# Nanobody substitutions at a helical face of a CXXX repeat peptide modification system protein

A glutamate on one helix of the target, a CXXX repeat peptide modification system protein from Bacillota, lay between arginines of the starting nanobody. Structures and binding changes alike were computed by a predictive model rather than measured.

Target sequence: MSNEKVGIVSEQEKDEILNLYERKTALQELFSSLPCLNNDIAEIELIYEKIVADLGKTTVKLEHWWSEKARKYTWKSSANGSWKIDFNTNEIFLIKVE

Starting nanobody: QVQLQESGGGLVQAGGSLRLSCAASEHNYRILLMGWFRQAPGKEREFVAAILASFPGTYYADSVKGRFTISRDNAKRTQYLQMSSLKPEDTAVYYCAAVARRRYNPELDALLYWGQGTQVTVSS

That glutamate was target E22, with numbering sequential along each chain rather than by an antibody scheme. All substitutions were in the binder, and each design was compared with the template, the best sequence up to that point.

## 1. A50Q+L52Y

In CDR2, A50 rested against target L30 and L52 against target R23. Applied to this binder, A50Q+L52Y was predicted to be highly detrimental to binding. No reliable pose emerged; the larger side chains may have crowded the helix.

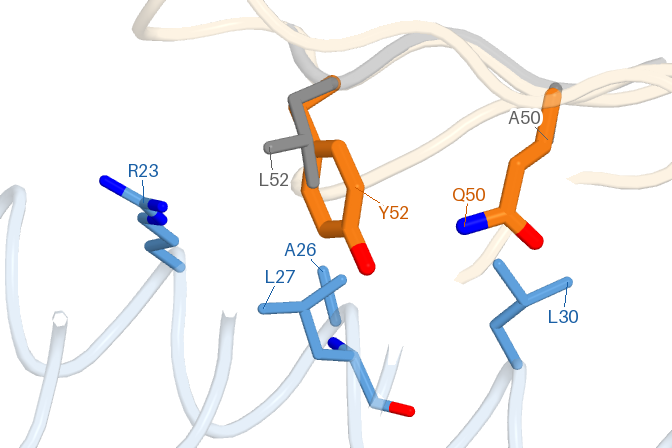
A50Q+L52Y overlaid on the template pose near target R23 and L30, with old side chains gray, new ones orange and target residues blue. Only one of the repeated predictions is pictured each time, with dashes for its possible hydrogen bonds; the text follows the consensus of the predictions, so the two can differ.

## 2. L32R+R101S+A110M

L32 of CDR1 lay on target E22 and T25. In CDR3, R101 formed a salt bridge with E22, and A110 grazed target T25 and E29. The computed comparison strongly favored the template. The variant could not be placed confidently, perhaps because R32 could not replace both the leucine's packing and the lost salt bridge.

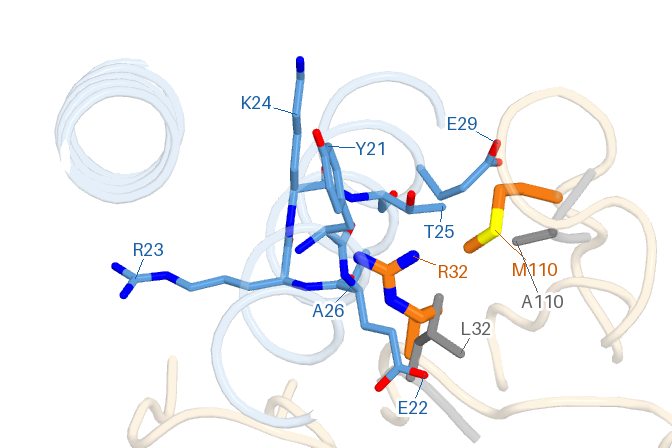
L32R+A110M overlaid on the template pose near target E22, T25 and E29.

## 3. L32K+R101A

This design also exchanged L32 and R101, both in contact with target E22. With these substitutions, the modelled binder held the target far less firmly. Its pose was uncertain, suggesting that a positive charge moved to position 32 could not stand in for the original pair.

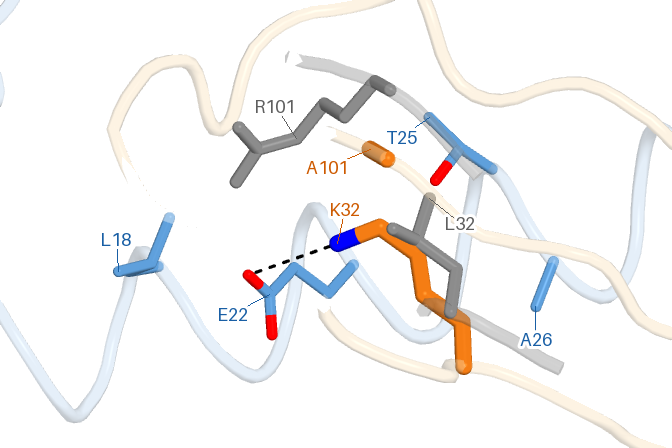
L32K+R101A beside target L18, E22 and T25.

## 4. A110W+L112Y

In CDR3, A110 brushed target T25 and E29, and L112 brushed target S33. The aromatic pair was predicted to leave the binder binding much less tightly. No dependable complex was obtained, and either ring might have exceeded the available room.

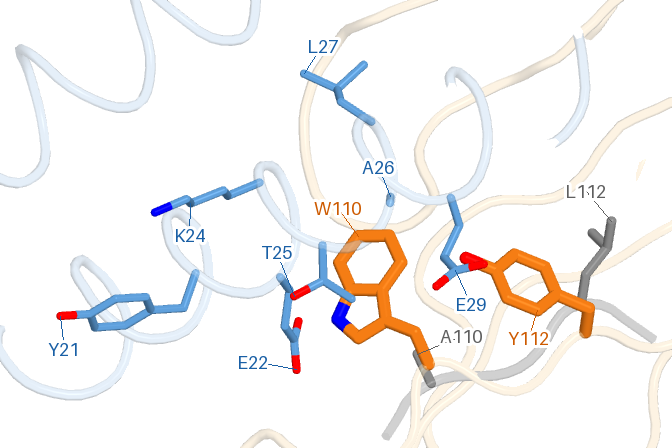
A110W+L112Y overlaid on the template pose near target T25 and E29.

## 5. L33F+F55G+Y59R

L33 of CDR1 contacted target A26 and L30. In CDR2, F55 leaned on target R23, while Y59 covered target L27, L30, K50 and I51 and hydrogen-bonded to D54. Affinity was expected to fall sharply. The pose was unresolved; arginine plausibly suited the largely nonpolar surface under Y59 poorly, although all three substitutions altered packing.

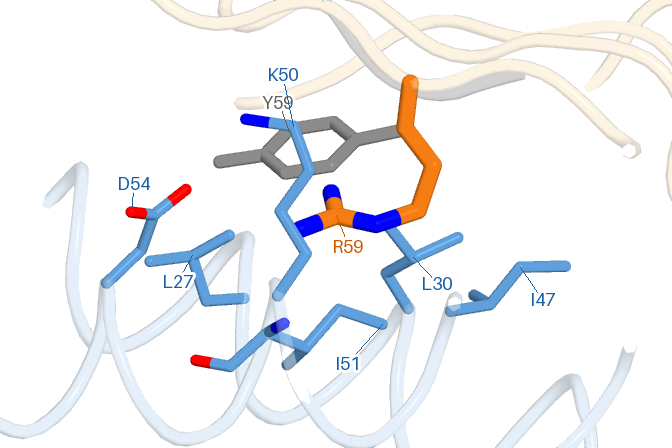
Y59R overlaid on the template pose near target L27, L30, I51 and D54.

## 6. L32F+P106F+L112F

Phenylalanine replaced L32 (on target E22 and T25), P106 of CDR3 (on target L18 and F87) and L112 (near target S33). The combination was predicted to harm binding severely. No credible pose remained, possibly through added bulk or loss of the proline's restraint on the loop.

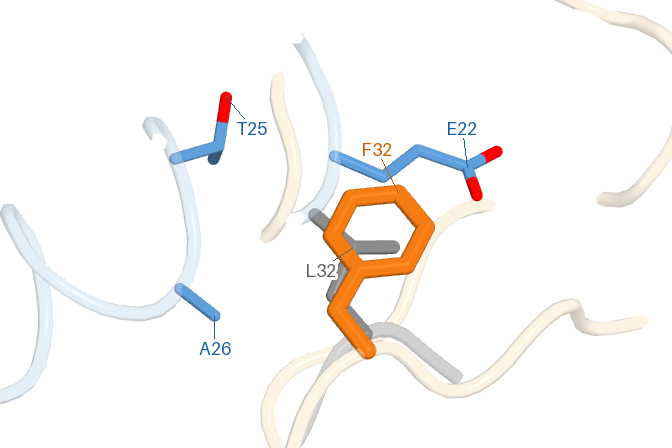
L32F beside target E22, T25 and A26.

## 7. V99Y+P106F

Within CDR3, V99 touched target E29, and P106 touched target L18 and F87. Predicted binding gave the template a wide advantage. The variant found no trustworthy placement, which hinted that at least one of these compact residues left little room for an aromatic ring.

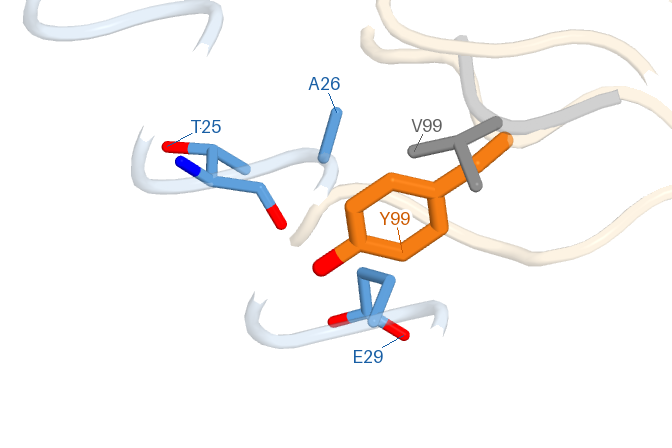
V99Y overlaid on the template pose near target T25, A26 and E29.

## 8. R30Y+Y104I

R30 of CDR1 was salt-bridged to target E22, whereas Y104 of CDR3 only skimmed target N88. With R30Y+Y104I, the binder was predicted to hold the target less firmly. The pose was doubtful. Tyrosine cannot balance the glutamate's charge, a likely cost, though Y104I may have contributed.

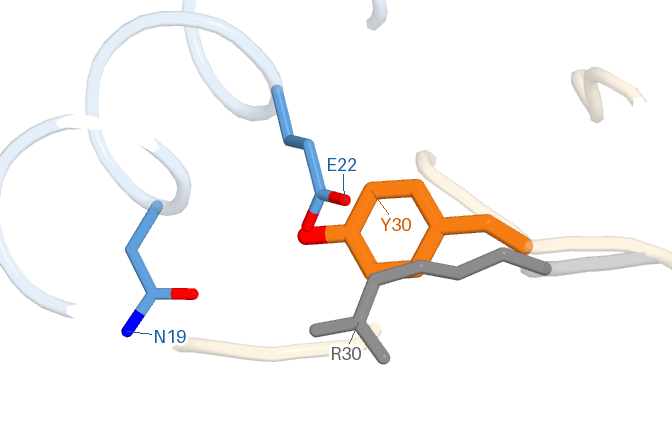
R30Y overlaid on the template pose near target N19 and E22.

## 9. N105S+L112Y

In CDR3, N105 had no persistent target contact, and L112 scarcely reached target S33. N105S+L112Y was expected to leave the binder binding more tightly, and the design became the template. S105 only grazed target N88, but Y112 packed against target E29 and S33, hydrogen-bonding to the E29 backbone and to S33. Tyrosine's reach and hydroxyl offered a plausible explanation, and in hindsight cast suspicion on A110W in design 4.

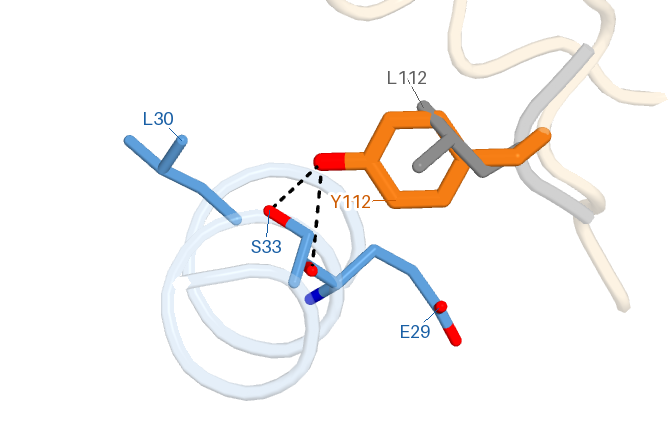
L112Y beside target E29, L30 and S33.

## 10. F55R+Y104V

F55 now lay against target N19 and R23, while Y104 remained at the margin of target N88. A steep drop in affinity was predicted. No secure pose was found; repulsion between the new arginine and target R23 was one possible cause.

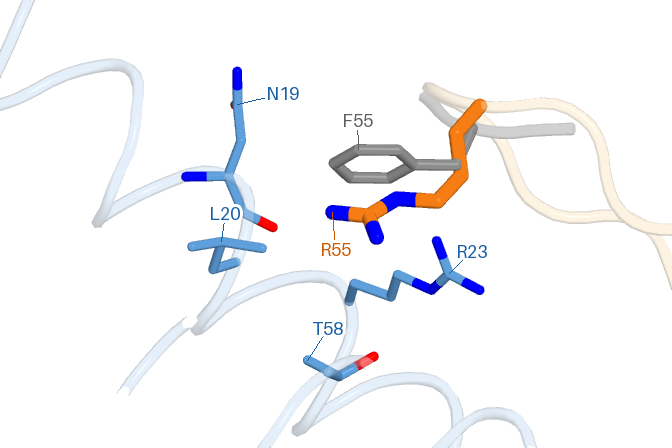
F55R overlaid on the template pose near target N19 and R23.

## 11. L32R+A50G+V99L

L32 sat on target E22 and T25, A50 on target L30, and V99 on target E29. Changing all three was predicted to be very damaging to binding. The complex was too poorly defined for its contacts to explain the result, though a charged residue at 32 had again accompanied a loss.

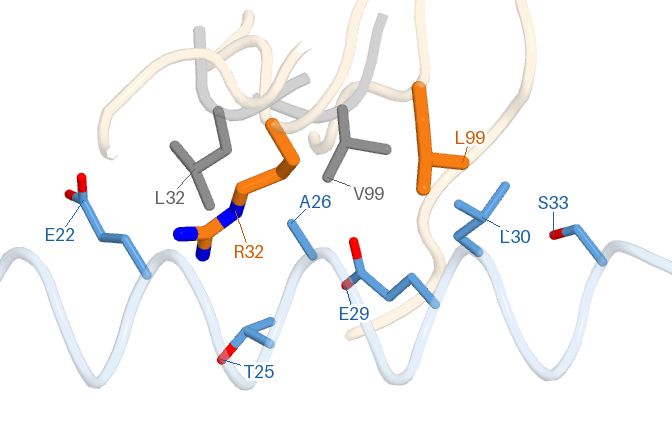
L32R+V99L beside target E22, T25 and E29.

## 12. R30N+L32I

Both CDR1 residues contacted target E22, R30 through a salt bridge, and L32 also touched T25. The template led by a large margin in computed binding. No convincing pose emerged. Asparagine lacks arginine's charge and reach, and isoleucine's branching near the backbone may have disturbed the fit.

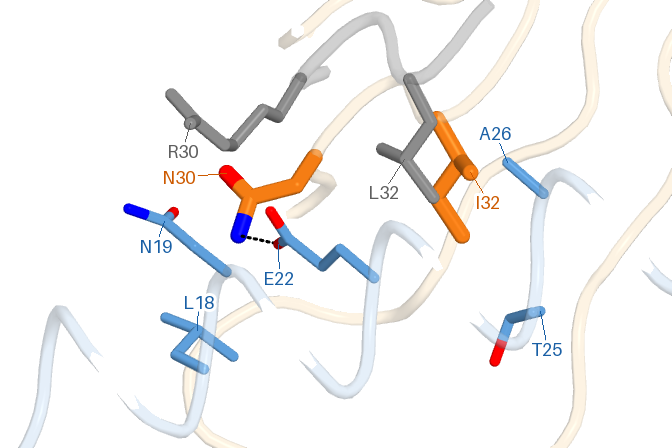
R30N+L32I beside target N19, E22 and T25.

## 13. Y29F+L52M+Y112K

Y29 of CDR1 had no stable target contact, L52 lightly touched target R23, A26 and L27, and Y112 packed and hydrogen-bonded at target E29 and S33. With these substitutions, the modelled binder held the target more firmly, and all three were carried forward.

F29 still made no lasting contact. M52 settled against target A26 and L27, and K112 traded the tyrosine's interactions for a salt bridge with E29. Methionine's flexibility and lysine's complementary charge may both have helped. Elsewhere, R101 gained packing on target L18, and framework D62 met the like-charged target E45, while A50 lost its packing on L30 and F55 its packing on N19.

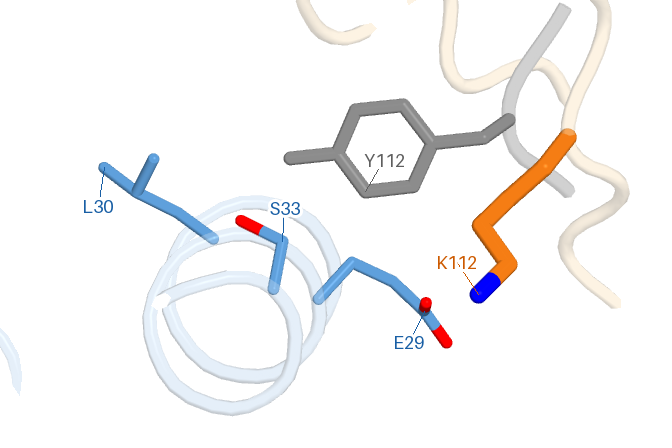
Y112K beside target E29, L30 and S33.

## 14. S54A+Y59R

S54 of CDR2 grazed target N19 and E22. Y59 spanned target L27, L30, I47, K50 and I51 and hydrogen-bonded to D54. S54A+Y59R left predicted binding far weaker. The pose was unreliable, as in design 5; arginine might pair with D54, but would bring charge against nonpolar residues and K50.

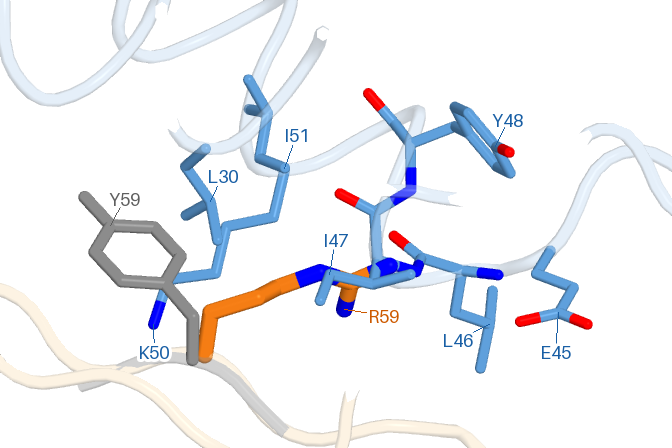
Y59R overlaid on the template pose near target L30, I47, K50 and I51.

## 15. F55L+Y59Q

F55 rested on target R23, and Y59 filled the patch between target L27 and D54. Affinity was expected to decrease greatly. No firm placement resulted. Glutamine can hydrogen-bond but lacks a broad aromatic face, which may have been decisive.

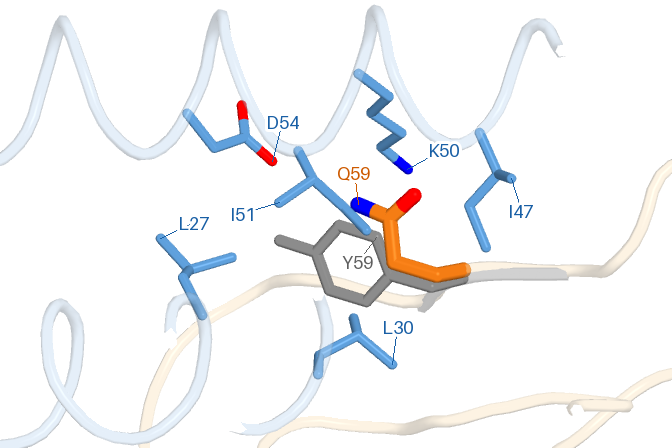
Y59Q overlaid on the template pose near target L27, L30, I51 and D54.

## 16. Y59F+P106T

Y59 reached target D54 with its hydroxyl, and P106 now shared a backbone hydrogen bond with target F87. The pair was predicted to be detrimental to binding.

F59 kept the ring's packing but lost the bond to D54, and T106 merely brushed target D86 and N88. E107 lost its packing on target K84, and D62 moved away from E45. New contacts, from the P56 backbone to target R23 and from K112 packing on E29, apparently did not compensate. Either lost hydrogen bond could have explained the decline.

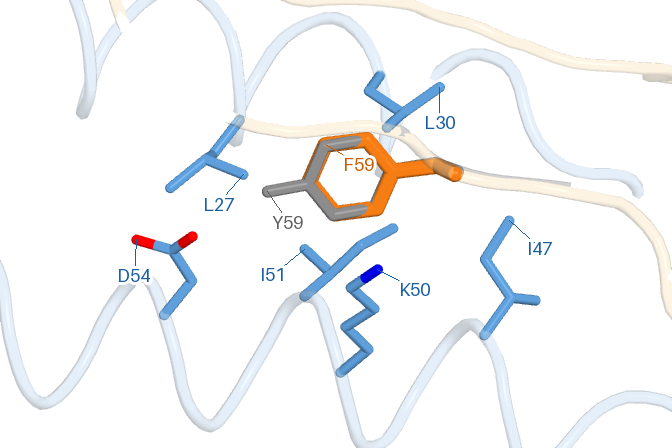
Y59F beside target L27, L30, I51 and D54.

## 17. L33R+Y104Q+K112N

L33 covered target A26 and L30, the Y104 backbone hydrogen-bonded to target N88, and K112 paired with target E29. The prediction heavily favored the template. The variant had no well-defined pose, conceivably because it put charge on a nonpolar surface while removing a salt bridge.

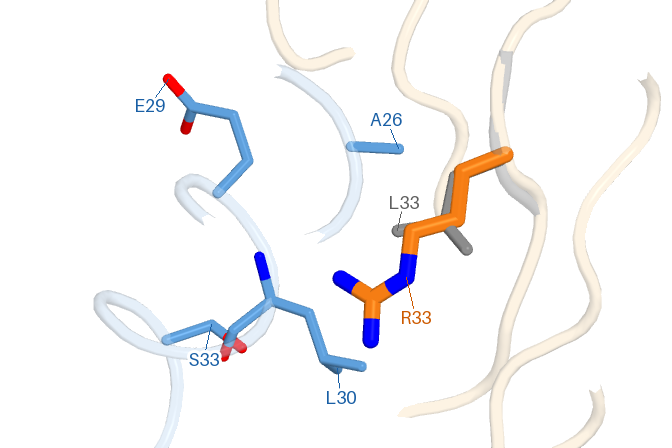
L33R overlaid on the template pose near target A26 and L30.

## 18. F55G+L108V

F55 lay on target R23, and L108 of CDR3 on target Y21, E22 and T25. With F55G+L108V, the binder was predicted to hold the target more firmly, and both substitutions were kept. V108 retained the leucine's contacts and added target F87. G55 hardly touched R23, but the neighboring P56 backbone gained a hydrogen bond to it. Smaller residues may have let both loops seat more closely, although their effects were not separated.

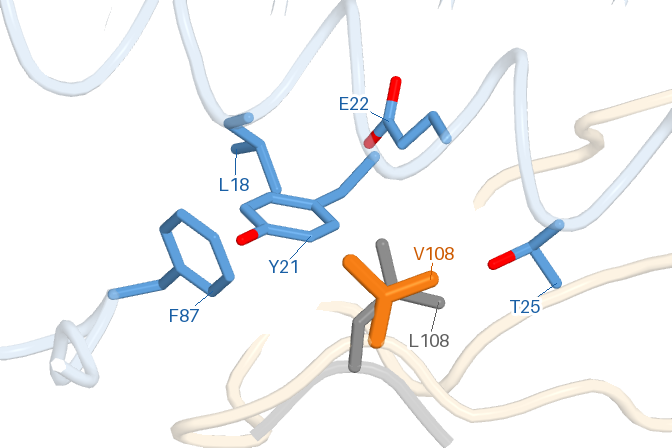
L108V beside target Y21, E22, T25 and F87.

## What the predictions favor

Design 18 was the best overall, carrying Y29F+L52M+F55G+N105S+L108V+L112K relative to the start. Its predicted binding was far stronger, and its interface was modelled confidently.

Final sequence: QVQLQESGGGLVQAGGSLRLSCAASEHNFRILLMGWFRQAPGKEREFVAAIMASGPGTYYADSVKGRFTISRDNAKRTQYLQMSSLKPEDTAVYYCAAVARRRYSPEVDALKYWGQGTQVTVSS

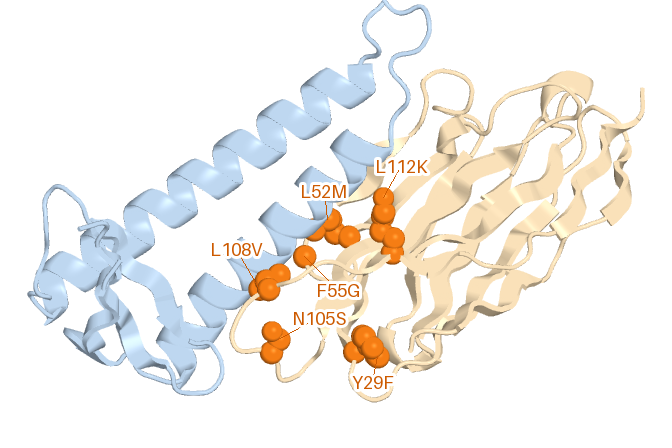
The final complex, with the target pale blue, the binder pale orange and side chains differing from the start as orange spheres.

The predictions favored positive partners for the target's glutamates: binder R30 and R101 at E22, and K112 at E29, where tyrosine also served. The nonpolar stretch of target A26, L27, L30 and I47 suited binder L33, F47, M52 and Y59, the last providing both a ring for packing and a hydroxyl for target D54. Binder L32, V99, V108 and A110 fitted the helix with modest aliphatic side chains. At the edges, the CDR2 backbone around G55 bonded to target R23, the CDR3 backbone at Y104 and P106 bonded to target N88 and F87, and binder E107 paired with target K84.

Because substitutions were always combined, individual blame remained an inference. The predictions nevertheless argued against removing the arginines at E22, replacing binder L32, Y59 or P106, placing charge at binder position 33, or greatly enlarging positions 50, 99 and 110.